# Mutating a nanobody against an RloB-like protein

Our target was an RloB-like protein from Weeksellaceae.

Target sequence: MRFPNCLTLTLMEMARRINHREIKKKSAIIVDGETEKWYLTALARIEQPKYFDIKPDLVSRKDIQTCFYDLKEKLQVYDKVIWIVDLDVLLAQENSAGKGGETPLKKFLRLKEEFVKKYTNDKLEILINNPCLEYWFLLHFQETAKPYKGCSQVHKELKKHFPEYEKKEDFFVRKNIYNRLKSNLATAIKSAEKIGEFNKENEEMSVAEIYKLFHFLNIEL

Starting nanobody, numbered sequentially along its chain: DVQLVESGGGVVQPGGSLRLSCVASGYTSDIYIMGWYRQAPGKEREKVAHIYSDGYTKYADSAKGRFTISRDESKNTVYLQMNSLRPEDTAAYYCRADSGLGNKIYWGQGTLVTVSS

Modelled complex:
Amino acid sequence: MRFPNCLTLTLMEMARRINHREIKKKSAIIVDGETEKWYLTALARIEQPKYFDIKPDLVSRKDIQTCFYDLKEKLQVYDKVIWIVDLDVLLAQENSAGKGGETPLKKFLRLKEEFVKKYTNDKLEILINNPCLEYWFLLHFQETAKPYKGCSQVHKELKKHFPEYEKKEDFFVRKNIYNRLKSNLATAIKSAEKIGEFNKENEEMSVAEIYKLFHFLNIEL
Amino acid sequence: DVQLVESGGGVVQPGGSLRLSCVASGYTSDIYIMGWYRQAPGKEREKVAHIYSDGYTKYADSAKGRFTISRDESKNTVYLQMNSLRPEDTAAYYCRADSGLGNKIYWGQGTLVTVSS
């Protein structure tokens, strides 16, 4: 299995490091796709958040069990780990390996529950975007809880409001998608809060739990 | 809050038909999915059919071809037309509404359907 490439952000308070000692980092933000990595890279360039690293993609070539194993390893190094999950992508990658009566979603939710019970929420947050990160972008332009049937449907709707949008690293990072969206950020957060959290009893309803990240980062709007 | 009131249940012979109704009241503007679930004695509650605010419908395999879910123009009432009823359709039928506000799920109190000779 090939590990994904990643960008790791250096904590801004590096001057306090004790030389040659293994030091737990304050927090890590772990992502499961290239677009999430690009978005967070863009965000970090603007906001320069303290005490956070953005970590490699856990998911692009891994089953759900392996993602949680990697999560466990990060939890031994960092004081807090935040995993931002693109649910559509995570579940799709499990299809071919998920035989045995348990659906990929049930497997993910079971493992999530085990980890949340084992670690307090001051050590671990798993933030679900359903169907995907582009729904979070859509909320910058439109308050909607519509149960989109997949990321492609969200993409089409997003393009109506954001026609210059391109799913390319250049658009996300160099042209800085975060900065382009920032004037709508407060609106997006408010909409996502109003829509609420993932409910396992209705997996089809769209949610963007990524809004909680902005509370953890303490970003001024 | 949203309240759901079902009606239309009863006793019918095999091969017969029933039409269930569910009226939603209260704050209904953010309801995106409405549907029907059922629970036979000793079994888990299972999905039967649901309808999205855009008119798209989905059915459980056991309901396909026999049951039709529909919604009136007000979007406050959902119907389940049940045809060719079988004894295994005997259950309490529950209306459900899914709100985009707080990702909340609302249930009715249920209406009984009995299919027997």

Every structure and effect on binding that follows came from a computational prediction, and none was measured at the bench.

## I105→H

We begin in the binder's CDR3 with I105→H, and here predicted affinity fell. Isoleucine had rested against the target's E201 and N202, whereas histidine only grazed N199 and E201. A flat, polar ring probably fitted that surface less well than a branched aliphatic chain. The starting design stayed.

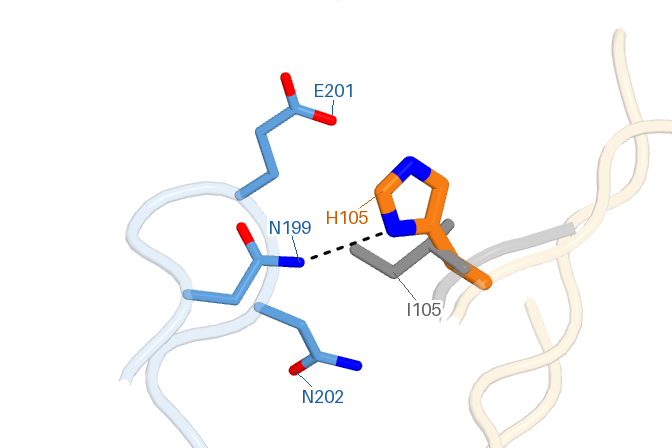
I105→H, with the old side chain in gray, the new one in orange, and target residues N199, E201 and N202 in blue. Each close-up shows one of several predicted models, with close polar atoms joined by dashes; a bond that most other predictions lack is treated as absent in the text.

## Y56→H and D98→V

The next step paired Y56→H in CDR2 with D98→V in CDR3. The predicted effect was negative, and neither was kept. Histidine lay against target K149, as tyrosine had. Valine touched target N202 and M205 but lost aspartate's hydrogen bond to N202, although binder N103 gained one. That exchange may have been costly, but we cannot separate the two mutations.

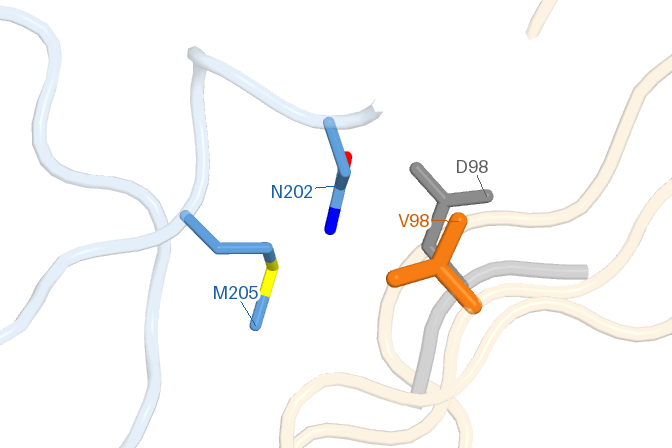
D98→V beside target N202 and M205.

## Y32→L

With Y32→L in CDR1, predicted affinity fell sharply, so tyrosine stayed. Its ring had spanned target A145, K146, P147 and M205, bridging two loop segments. The leucine variant could not be placed reliably, which suggests that a smaller side chain could not replace that broad aromatic face.

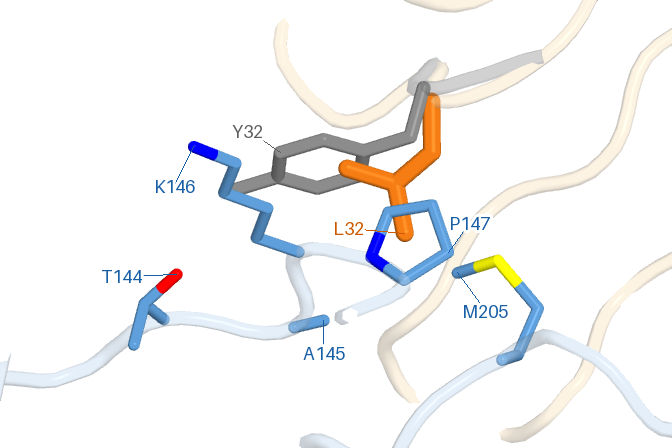
Y32→L overlaid on the earlier pose, near target A145, K146, P147 and M205.

## D98→L and I105→T

Back in CDR3, D98→L came with I105→T. The modelled interface deteriorated, and both were dropped. Leucine contacted target N202 and M205 without aspartate's hydrogen bond, while threonine traded isoleucine's packing for a hydrogen bond to N202.

The surroundings shifted too. Binder Y52 and K58 lost their polar links to target E204, while binder R96 and K47 formed salt bridges to target E204 and E203, respectively. Those new charge pairs apparently did not cover the losses.

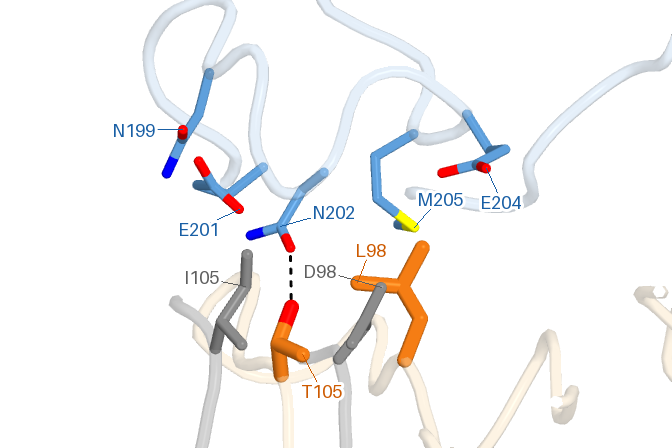
D98→L and I105→T with target N199, E201, N202, E204 and M205.

## N103→T

N103→T, also in CDR3, was predicted to be strongly deleterious and was discarded. Consider what this asparagine had been doing: it hydrogen-bonded to the backbone of target E197 and leaned on M205, while its own backbone bonded to target I195 and N199. Threonine gave no dependable binding pose. Being shorter and branched near the main chain, it plausibly could not support that network.

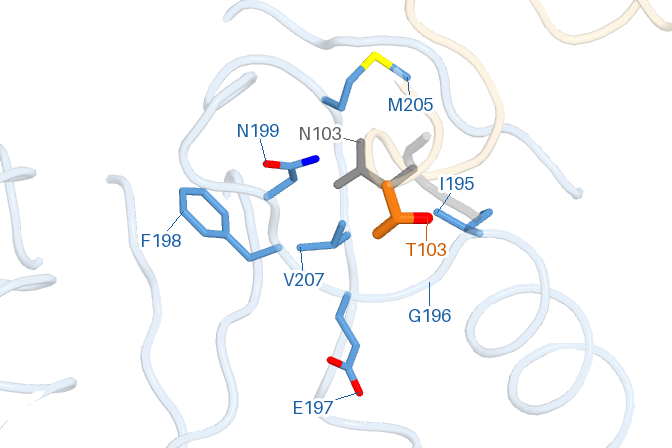
N103→T overlaid on the earlier pose, among target I195, E197, N199 and M205.

## R96→S

At the base of CDR3, R96→S made predicted affinity fall steeply, and arginine remained. Its long side chain had donated a hydrogen bond to the backbone of target E201. Serine presumably could not reach that far, though the variant's pose was too uncertain to tell us.

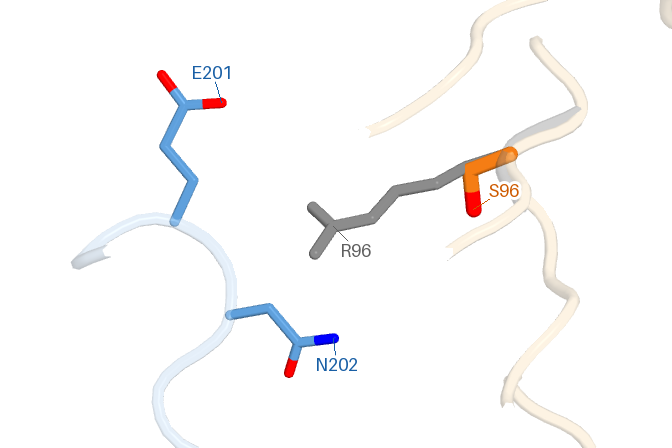
R96→S overlaid on the earlier pose, near target E201 and N202.

## D98→S

Then came D98→S. Predicted affinity rose, and this became the best design so far. Serine preserved the hydrogen bond to target N202, and its packing shifted from N202 to M205. Binder N103 also gained a hydrogen bond to target N202, while binder Y52 lost its bond to target E204. A small, neutral hydroxyl may have supplied the polar contact without putting negative charge near an acidic target loop.

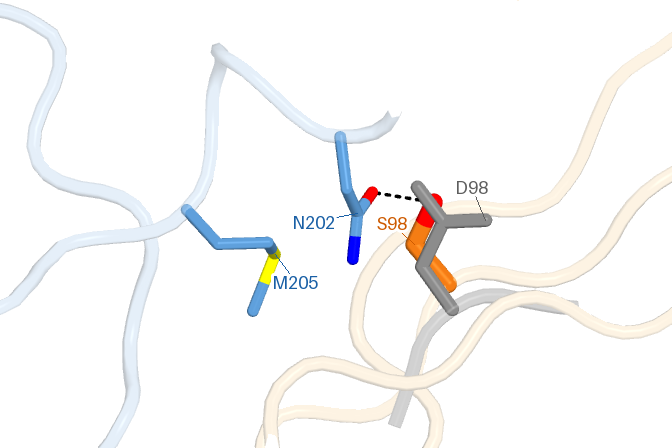
D98→S beside target N202 and M205.

## L101→K

On that serine background, L101→K in CDR3 had a positive predicted effect and was carried forward. Notice that lysine lay against target K194 just as leucine had, despite the shared positive charge; its methylene chain can serve as a packing surface. Elsewhere, binder Y32 gained a hydrogen bond to the backbone of target A145. That may have helped, since the local contact did not explain the gain.

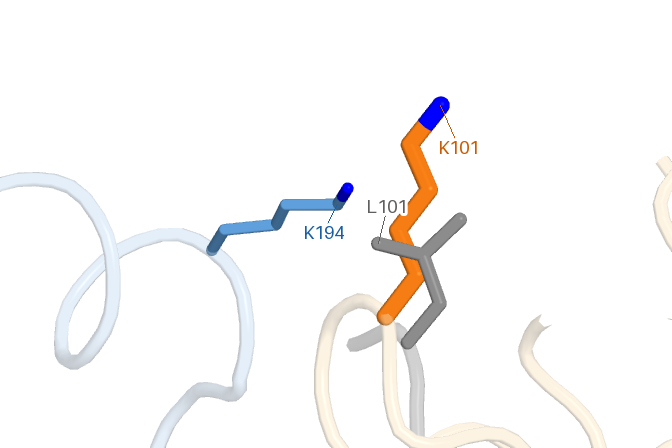
L101→K beside target K194.

## I105→P

With I105→P, the modelled interface deteriorated badly, so isoleucine was retained. Proline still met target N202 but no longer E201. Although binder R96 gained a hydrogen bond to target N202, binder Y32 lost its bond to target A145, and binder K101 came away from target K194. Proline's constrained backbone may have reshaped CDR3, spreading the effect beyond one position.

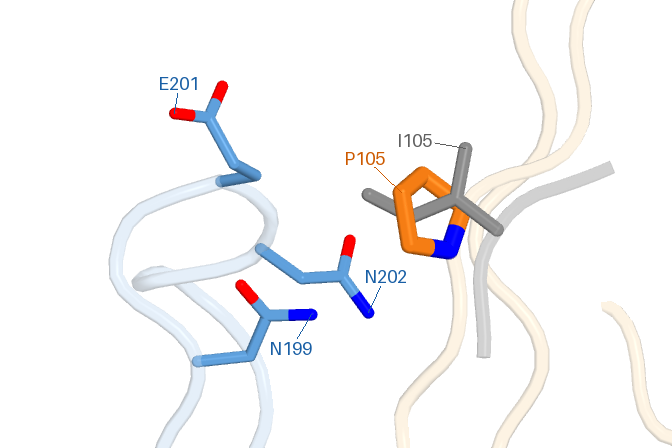
I105→P with target N199, E201 and N202.

## H50→K and K101→V

This step combined H50→K in CDR2 with K101→V in CDR3. The modelled interface improved, and both joined S98 in the best design so far. Histidine had scarcely reached target E204; lysine formed a salt bridge with it, while binder K47 lost its own bridge to that glutamate. Valine kept the packing against target K194. A better-placed positive charge is a tempting explanation, but removing one beside target K194 could also have helped, and neither mutation was tested alone.

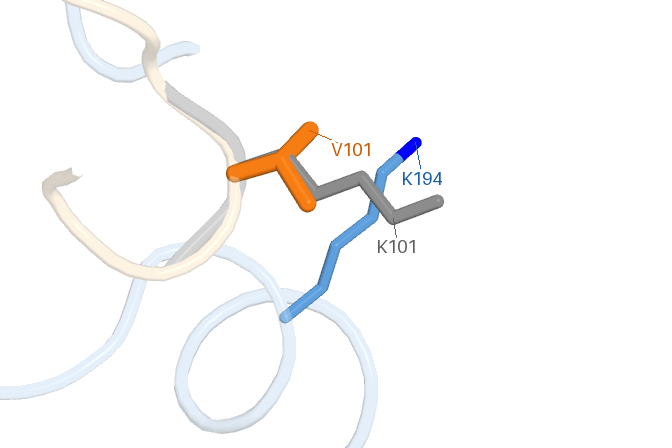
K101→V beside target K194.

## S98→R

Next was S98→R, whose predicted effect was strongly negative. Serine, which stayed, had hydrogen-bonded to target N202 and nestled against M205. With arginine, no trustworthy complex emerged. The likeliest reading is that this spot had too little room for so long a side chain.

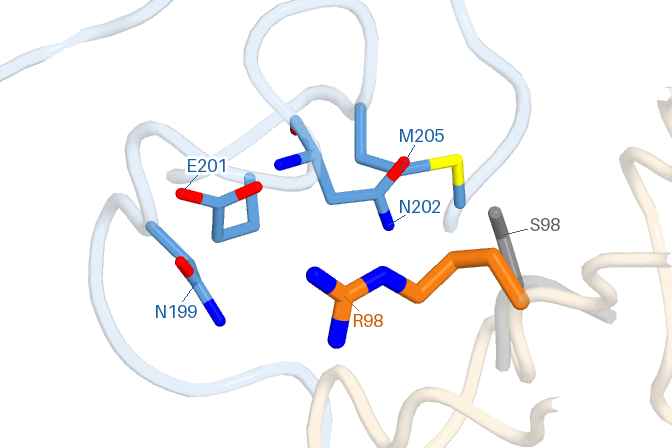
S98→R with target N199, E201, N202 and M205.

## Y52→W and K104→P

When Y52→W in CDR2 arrived with K104→P in CDR3, predicted affinity fell a long way, and both were rejected. Tyrosine had rested on target P147 and, by this stage, regained its hydrogen bond to E204. Tryptophan covered target P147, K149 and E204 but lacked that bond.

Proline, like lysine before it, merely brushed target N202. Its binder neighbour N103, however, lost the backbone pairing with target I195 and gained a backbone bond to N202, and binder Y32 lost its bond to target A145. Proline may have distorted the loop, although tryptophan could share the blame.

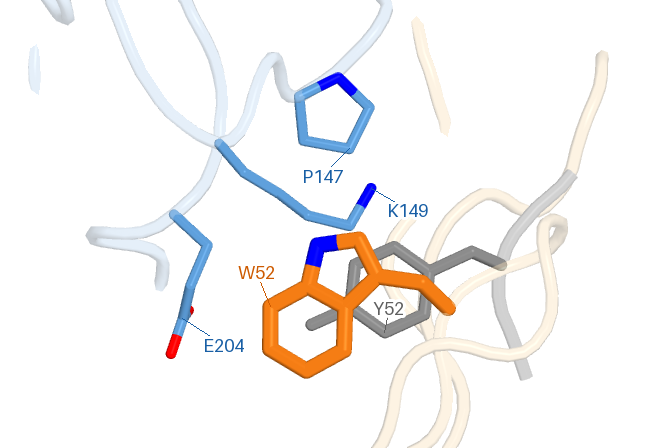
Y52→W with target P147, K149 and E204.

## D30→Y and Y56→R

Together, D30→Y in CDR1 and Y56→R in CDR2 were predicted to be roughly neutral, and they were not adopted. Aspartate had sat near the similarly charged target E143; tyrosine instead hydrogen-bonded to target E143 and K194 and lay against the latter. Arginine kept the contact with target K149 and bonded to the backbone of P147, but brought positive charges together. Gains and costs may have cancelled.

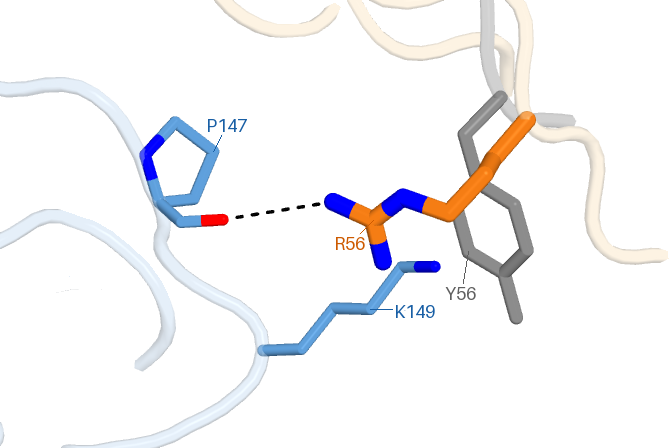
Y56→R beside target P147 and K149.

## G100→N

G100→N in CDR3 was predicted to be highly deleterious, so glycine stayed. It had made only glancing contact with target A145, K194, I195 and M205, yet the asparagine variant had no reliable pose. Glycine may have mattered because it left room, or because it allowed a backbone turn that other residues resist.

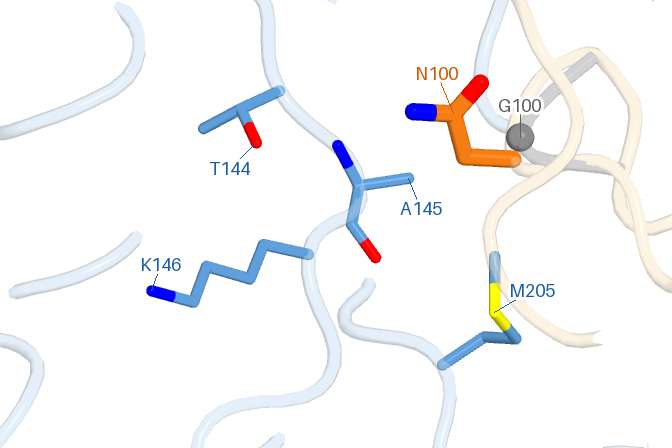
G100→N overlaid on the earlier pose, near target T144, A145, K146 and M205.

## R96→Y and S98→I

For the CDR3 pair R96→Y and S98→I, predicted affinity fell sharply, and neither was kept. Arginine had hydrogen-bonded to the backbone of target E201, and serine to target N202. The variant's placement was too uncertain to read new contacts. Isoleucine has no hydroxyl and tyrosine is a poor mimic of arginine, so either could have contributed.

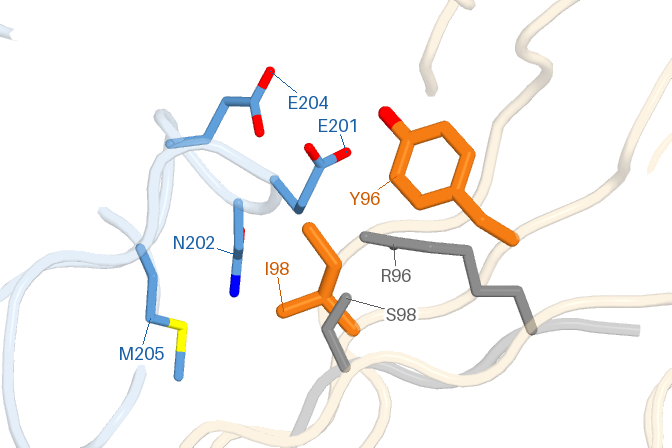
R96→Y and S98→I with target E201, N202, E204 and M205.

## D98→S, H50→K and L101→V together

The best design overall carried D98→S, H50→K and L101→V, the last reached by way of lysine. Its predicted affinity had risen far above the start, and its interface was modelled with confidence.

Final sequence: DVQLVESGGGVVQPGGSLRLSCVASGYTSDIYIMGWYRQAPGKEREKVAKIYSDGYTKYADSAKGRFTISRDESKNTVYLQMNSLRPEDTAAYYCRASSGVGNKIYWGQGTLVTVSS

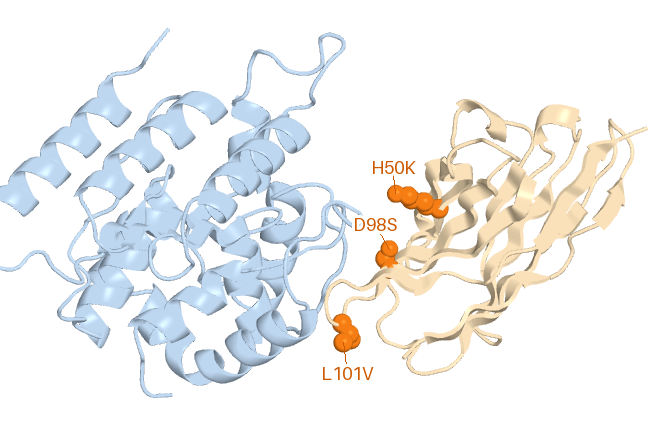
The final complex, with the target in pale blue, the binder in pale orange and the side chains that differ from the start as orange spheres.

So what did this target want? The predictions favored a CDR3 that paired its backbone, through G102 and N103, with target K194 and I195. Around that, they favored the binder's asparagine at 103, glycine at 100, long arginine at 96, small polar serine at 98 and aliphatic isoleucine at 105. Position 101 was more tolerant, with leucine, lysine and valine all lying against target K194.

Outside CDR3, the favored binder set aromatic Y32 across target A145 to P147 and M205, with I33 and Y52 also on target P147, binder Y56 on target K149, and a positive K50 facing target E204.

The predictions argued against shortening binder Y32, R96 or N103, adding bulk at 98 or 100, and placing proline late in CDR3, most clearly at 105.